Side-chain replacements in a minibinder against a bacterial HIT domain protein

The target was a bacterial HIT (histidine triad) domain-containing protein, possibly one domain of a longer chain. Its site consisted mostly of loops, with a few helical residues, and mixed hydrophobic side chains with charged groups and exposed backbone.

Target sequence: MTTIFGKIIKRELPADIVYEDDHIIAIKDIAPLAPVHILIMPKKEIKNIQSVKPEDLPLLQEIFAVAQKLAEEHDVEESYRLLTNNGTEAGQTIFHLHFHLIGGERLGPMA

The starting 70-residue minibinder: QDRPDLTPEERRRADAIVRAALAAGGPLTERDREAFYIVALSLDDPLADRIYRALFKDDKDELRRILASQ

Co-folded model of the target and the binder:
């Protein structure tokens, strides 16, 4: 099954791409919660963080490095939230693993 | 092609928010955009893609056209 993120990766849907390499893509969220709201994800179809297998752990390492790079580029390295939702009750709506990088203003409570 | 499951309550709430957003003047809020996204998840791929594209372009008239066809 192809998600909205899968279609963006295939260039079937538009997005504001702020980073891309062979394994990772990052795009601006179309419903941003803060001045900086970027979605960072593997191009490989992994459902969510709980579905990550040992052979895929290097992708998480790459994602965290991209998060640091983008935080610096967008002037939020001093204060941001990096999170991923696992499952519908935790707020996951698109079942393609992605991390939210959120910052640029004082953020609300965690939950 | 699998879709996330939505409860009838979640869908009904999103429907109410999108209807109110289109009736109101001014730009879509973050809450409005999330509600449109939830609505898109419950539709066939072509309509879901149209909603996403309309949100990306901030095209409120296209969103009205899509919902009028539902």
């Amino acid at each position: 099954m192809t998600t909205i993120f899968g279609k963006i990766i295939k260039r079937e849907l538009p997005a504001d791409i702020v980073y891309e390499d062979d394994h990772i893509i990052a795009i601006k969220d179309i419903a941003p919660l803060a001045p900086v709201h970027i979605l960072i994800m593997p191009k490989k179809e992994i459902k969510n963080i709980q579905s990550v297998k040992p052979e895929d752990l290097p992708l998480l390492q790459e994602i965290f490095a991209v998060a640091q790079k983008l935080a610096e580029e967008h002037d939020v390295e001093e204060s941001y939230r990096l999170l991923t939702n696992n499952g519908t009750e935790a707020g996951q709506t698109i079942f393609h693993l992605h991390f939210h990088l959120i910052g640029g203003e004082r953020l609300g409570p965690m939950a | 092609q699998d879709r996330p499951d939505l409860t009838p309550e979640e869908r009904r709430r999103a429907d109410a928010i999108v209807r109110a957003a289109l009736a109101a003047g001014g730009p879509l809020t973050e809450r409005d955009r999330e509600a449109f996204y939830i609505v898109a998840l419950s539709l066939d791929d072509p309509l879901a893609d149209r909603i996403y594209r309309a949100l990306f372009k901030d095209d409120k008239d296209e969103l009205r056209r899509i919902l009028a066809s539902q």

Every structure and every verdict on binding here came from computation rather than experiment.

At the start, the binder's third helix lay against target I4, K7, I8, I30 and the loop from E12 to D16. Its second helix reached target I4, I30, A31, T93 and I94, while its N-terminal loop met target M1 and F95. Each variant made one replacement in the best binder so far, which I call the template.

With D2V, binding was predicted to stay about the same. The aspartate, in the binder's N-terminal loop, had only grazed target M1, and valine found no lasting contact, so there was apparently little to lose. The template kept D2.

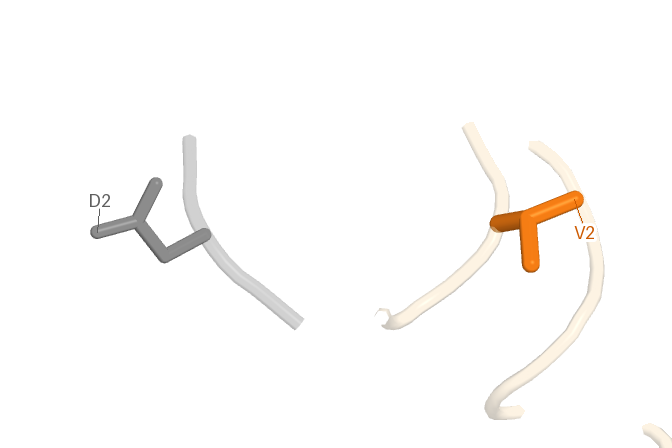
D2V, with the old binder laid onto the new pose, the old side chain gray and the new orange; target residues, blue in other close-ups, are too distant to be drawn. Dashes in these pictures mark polar contacts in a single prediction; the description keeps to bonds found in a majority of the models.

For predicted binding, E34A was beneficial, and it entered the template. Glutamate and alanine at this second-helix position both just brushed target A31, so the contacts did not explain the gain. Alanine's strong preference for helices may have helped.

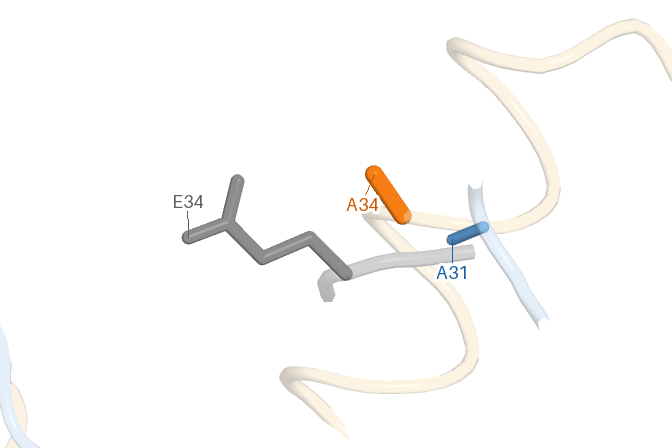
E34A beside target A31.

Against the target, R53M performed worse than the template in the predictions. The third-helix arginine had hydrogen-bonded to the backbone of target E12 and rested on L13. Methionine leaned on target P14 instead, the pose shifted, and binder D45 lost its salt bridge to target K7. That wider disturbance may have been the cost.

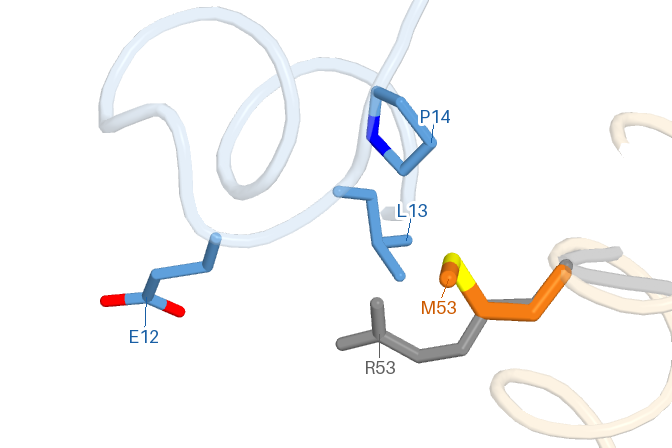
R53M with target E12, L13 and P14.

The F56L variant had a computed affinity far below the template's. Phenylalanine on the third helix had covered target P14, A15 and D16, and with leucine the binder could not be placed reliably. This loop probably needed a broad, flat ring that a smaller, branched side chain could not imitate.

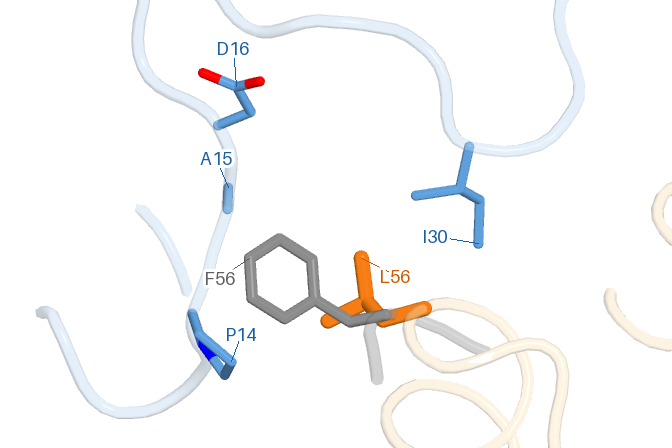
F56L with target P14, A15, D16 and I30.

In terms of modelled binding, R53F made the binder inferior to the template. The ring lay against target L13 and P14 but could not make arginine's hydrogen bond to the E12 backbone. Binder D45 again lost its salt bridge to target K7, a loss the hydrophobic contact seemingly did not repay.

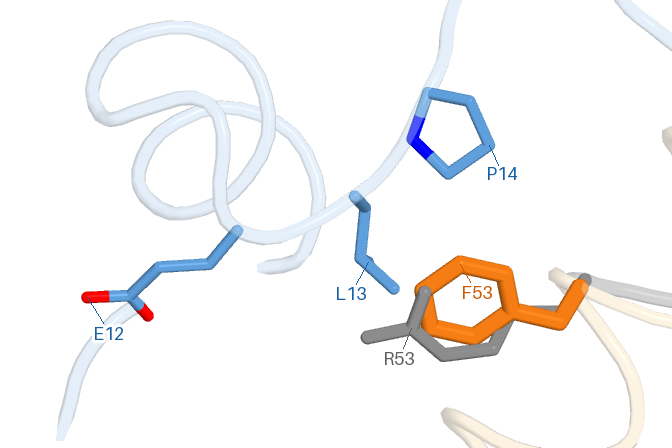
R53F with target E12, L13 and P14.

Once D49E was in the sequence, predicted affinity was lower. Both acids at this third-helix position touched target K7 and L13 and formed a salt bridge with K7, leaving no obvious cause in the contacts. Glutamate's extra methylene may have made the same pairing harder to hold.

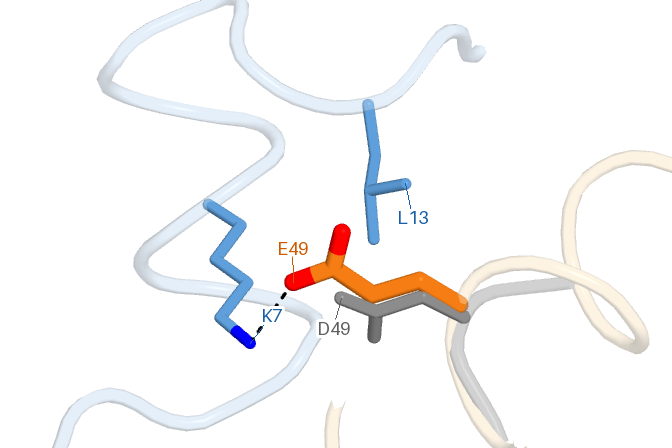
D49E with target K7 and L13.

With D5P, binding was expected to be compromised. The loop aspartate had made only glancing contact with target T88, and proline made none that persisted, yet the pose moved, perhaps because proline restricts the backbone. Binder R33 switched its hydrogen bond from the backbone of target I30 to that of A31 and reached target L33, while binder Y37 gained a hydrogen bond to target D29. Against these gains, the salt bridge from binder D45 to target K7 disappeared.

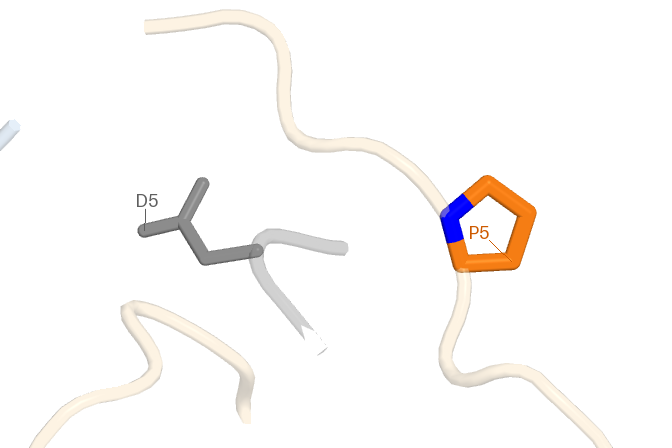
D5P, with the old binder laid onto the new pose and no target residue near enough to draw.

For computed binding, E30R was neutral, and the template stayed as it was. The second-helix glutamate had skimmed target A31 and P32, whereas arginine settled against target P32 and L33. Closer contact with a reversed charge brought no net benefit.

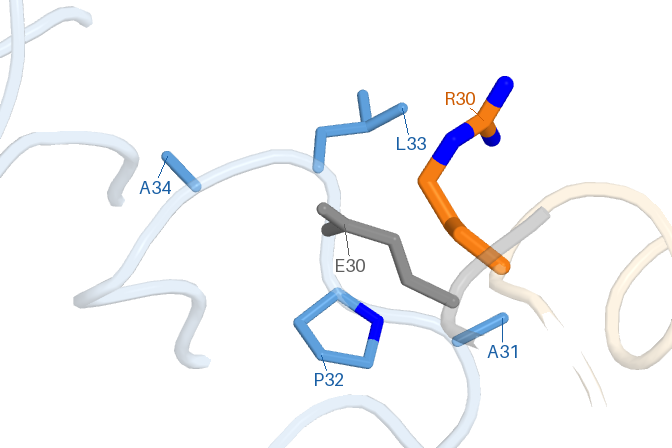
E30R with target A31, P32, L33 and A34.

The R33I variant was predicted to perform far worse than the template. This second-helix arginine had hydrogen-bonded to the backbone of target I30 and lain against A31. Isoleucine has no side-chain donor for such a bond, which may be why no dependable pose emerged.

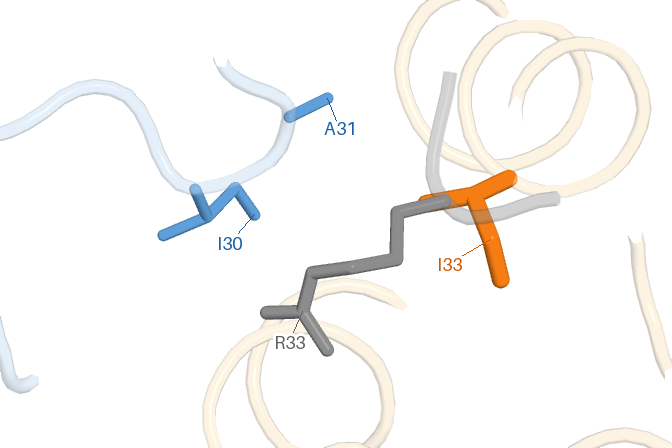
R33I with target I30 and A31.

With L55F on the binder, computed affinity fell sharply. Leucine on the third helix had sat against target I30, and the phenylalanine variant had no trustworthy placement. The space there was probably too tight for a larger, rigid ring.

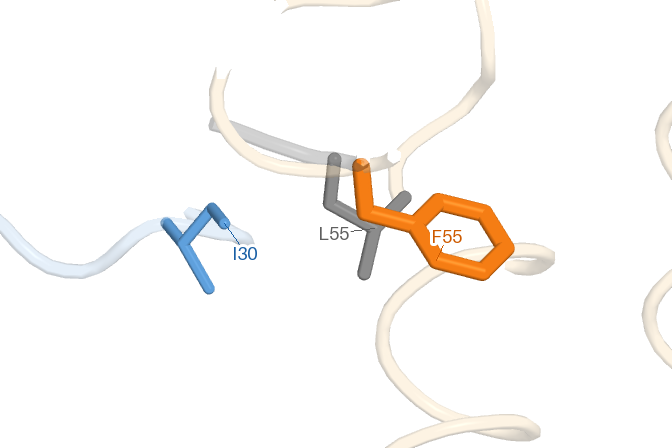
L55F beside target I30.

In terms of predicted binding, E30S made the binder superior to the template, and it was carried forward with E34A. Where glutamate had hardly reached target A31 and P32, serine fitted against A31 and hydrogen-bonded to the backbone of P32. A short hydroxyl side chain seemed well sized for this loop.

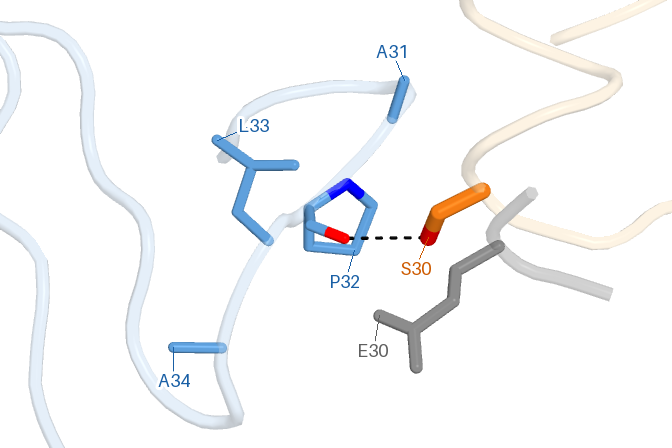
E30S with target A31, P32, L33 and A34.

Once R33I was placed in this S30 template, predicted affinity was far lower. This time there was a pose to inspect, in which isoleucine kept arginine's contacts with target I30 and A31 but lacked the backbone hydrogen bond. Binder S30 traded target A31 for L33, and binder D2 and P4 lost contact with target F95 and T93, respectively. Hydrophobic contact alone appeared insufficient at position 33.

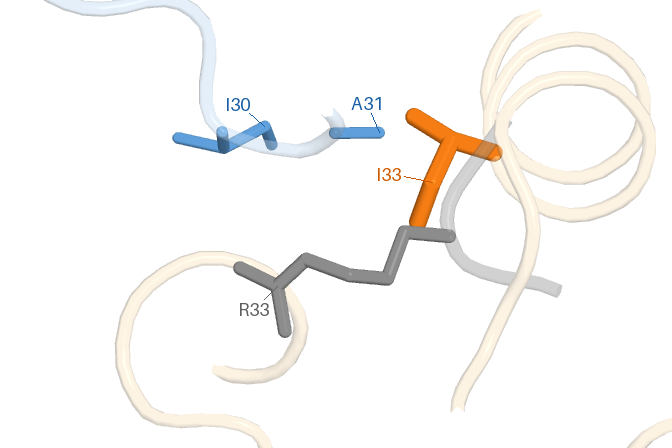
R33I in the S30 template, with target I30 and A31.

With D5H, binding was expected to be essentially untouched, and D5 stayed. Histidine, like aspartate, only brushed target T88, which fitted the idea that proline's penalty had come through the loop's backbone.

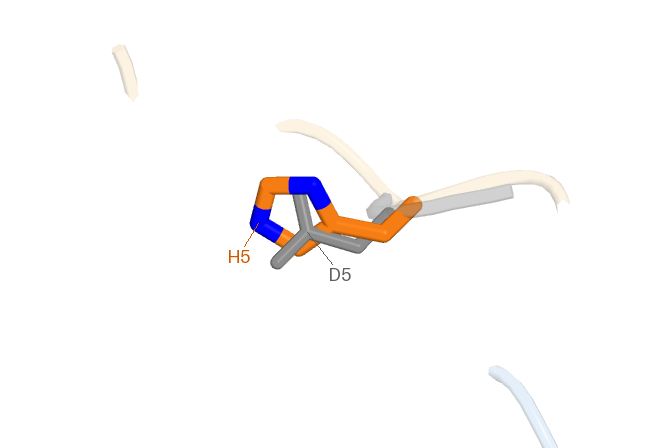
D5H, with no target residue near enough to draw.

For modelled binding, Y52I was severely detrimental. The third-helix tyrosine had nestled among target I4, I8, L13, P14 and I30 while hydrogen-bonding to the P14 backbone. Isoleucine gave no reliable pose, presumably because it could neither span that hydrophobic patch nor supply the hydroxyl.

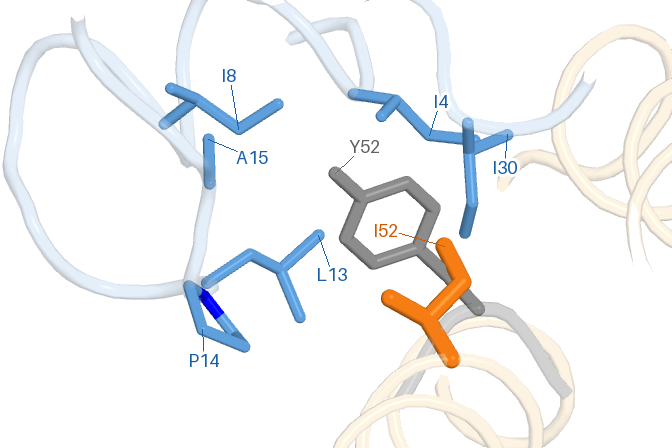
Y52I with target I4, I8, L13, P14, A15 and I30.

Against the target, R53V performed on par with the template in the predictions, and R53 was retained. Valine only grazed target L13 and P14 and gave up the hydrogen bond to the E12 backbone, so that bond looked dispensable. Unlike methionine and phenylalanine, it spared the salt bridge between binder D45 and target K7. That might explain the difference, although those two were tested before E30S was in the template.

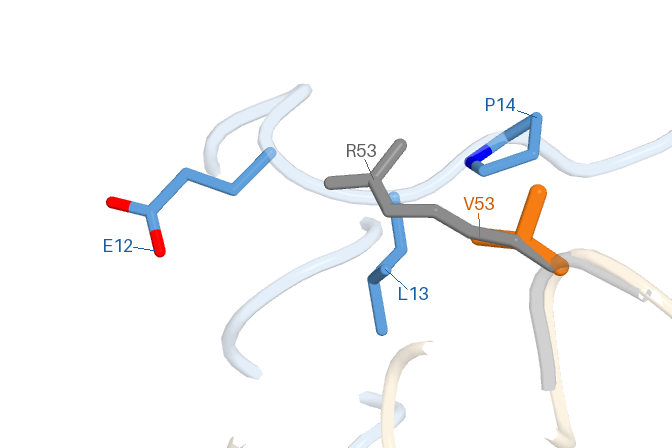
R53V with target E12, L13 and P14.

The L41Y variant had decreased computed affinity relative to the template. Both side chains on the second helix met target T93, but with tyrosine, binder D45 no longer paired with target K7. The extra bulk may have unsettled that part of the interface.

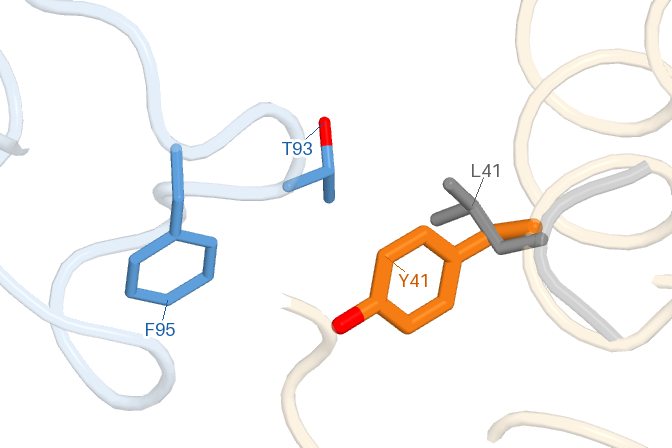
L41Y with target T93 and F95.

In terms of predicted binding, Y37M made the binder superior to the template, and it was kept. The second-helix tyrosine had rested on target I94, whereas methionine lay against target I30, and binder S30 lost its contact with target A31. A flexible hydrophobic chain plausibly completed the packing around target I30, which binder R33, Y52 and L55 also touched.

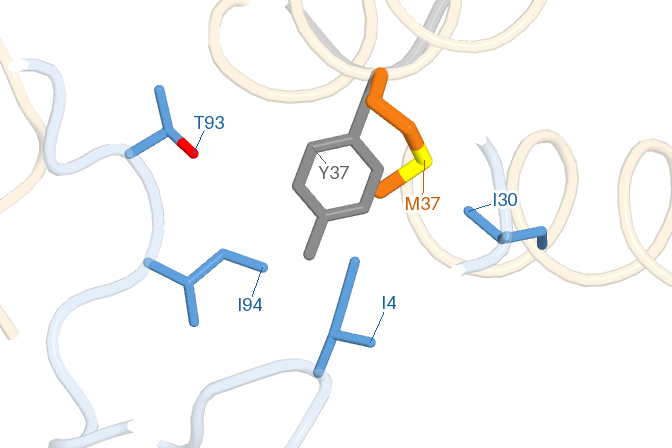
Y37M with target I4, I30, T93 and I94.

The best design overall combined E30S, E34A and Y37M. It was predicted to bind far better than the start, with a confidently modelled interface.

Final sequence: QDRPDLTPEERRRADAIVRAALAAGGPLTSRDRAAFMIVALSLDDPLADRIYRALFKDDKDELRRILASQ

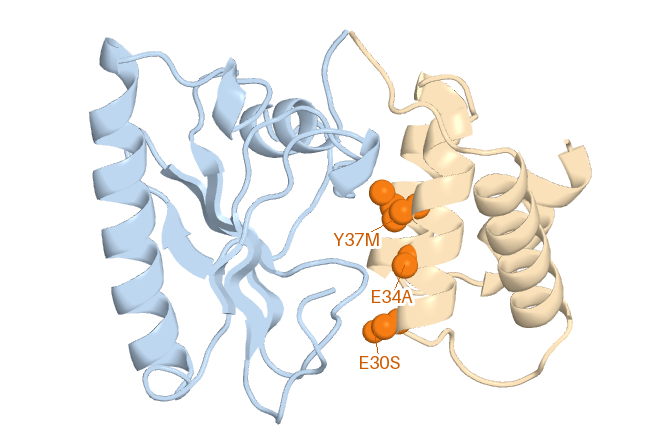
The final complex, with the target pale blue, the binder pale orange and the side chains changed by E30S, E34A and Y37M as orange spheres.

The predictions favored an interface carried by binder Y52, F56, L55 and R33. That meant a hydroxyl-bearing aromatic at 52 for the hydrophobic patch and backbone around target P14, a flat ring at 56 along target P14 to D16, leucine at 55 against target I30, and a long hydrogen-bond donor at 33 for that residue's backbone. Around this core, they preferred a small hydroxyl at binder position 30, alanine at 34, a flexible hydrophobic chain at 37, and aspartates at 45 and 49 facing target K7.

The predictions disfavored aliphatic replacements at binder positions 52 and 56, isoleucine at 33, aromatic bulk at 41 and 55, a longer acid at 49, proline at 5, and methionine or phenylalanine at 53. Valine at 2 or 53 and histidine at 5 were tolerated. Every variant seen to lose the salt bridge from binder D45 to target K7 ranked worse, so it looked worth preserving, although no replacement tested D45 directly.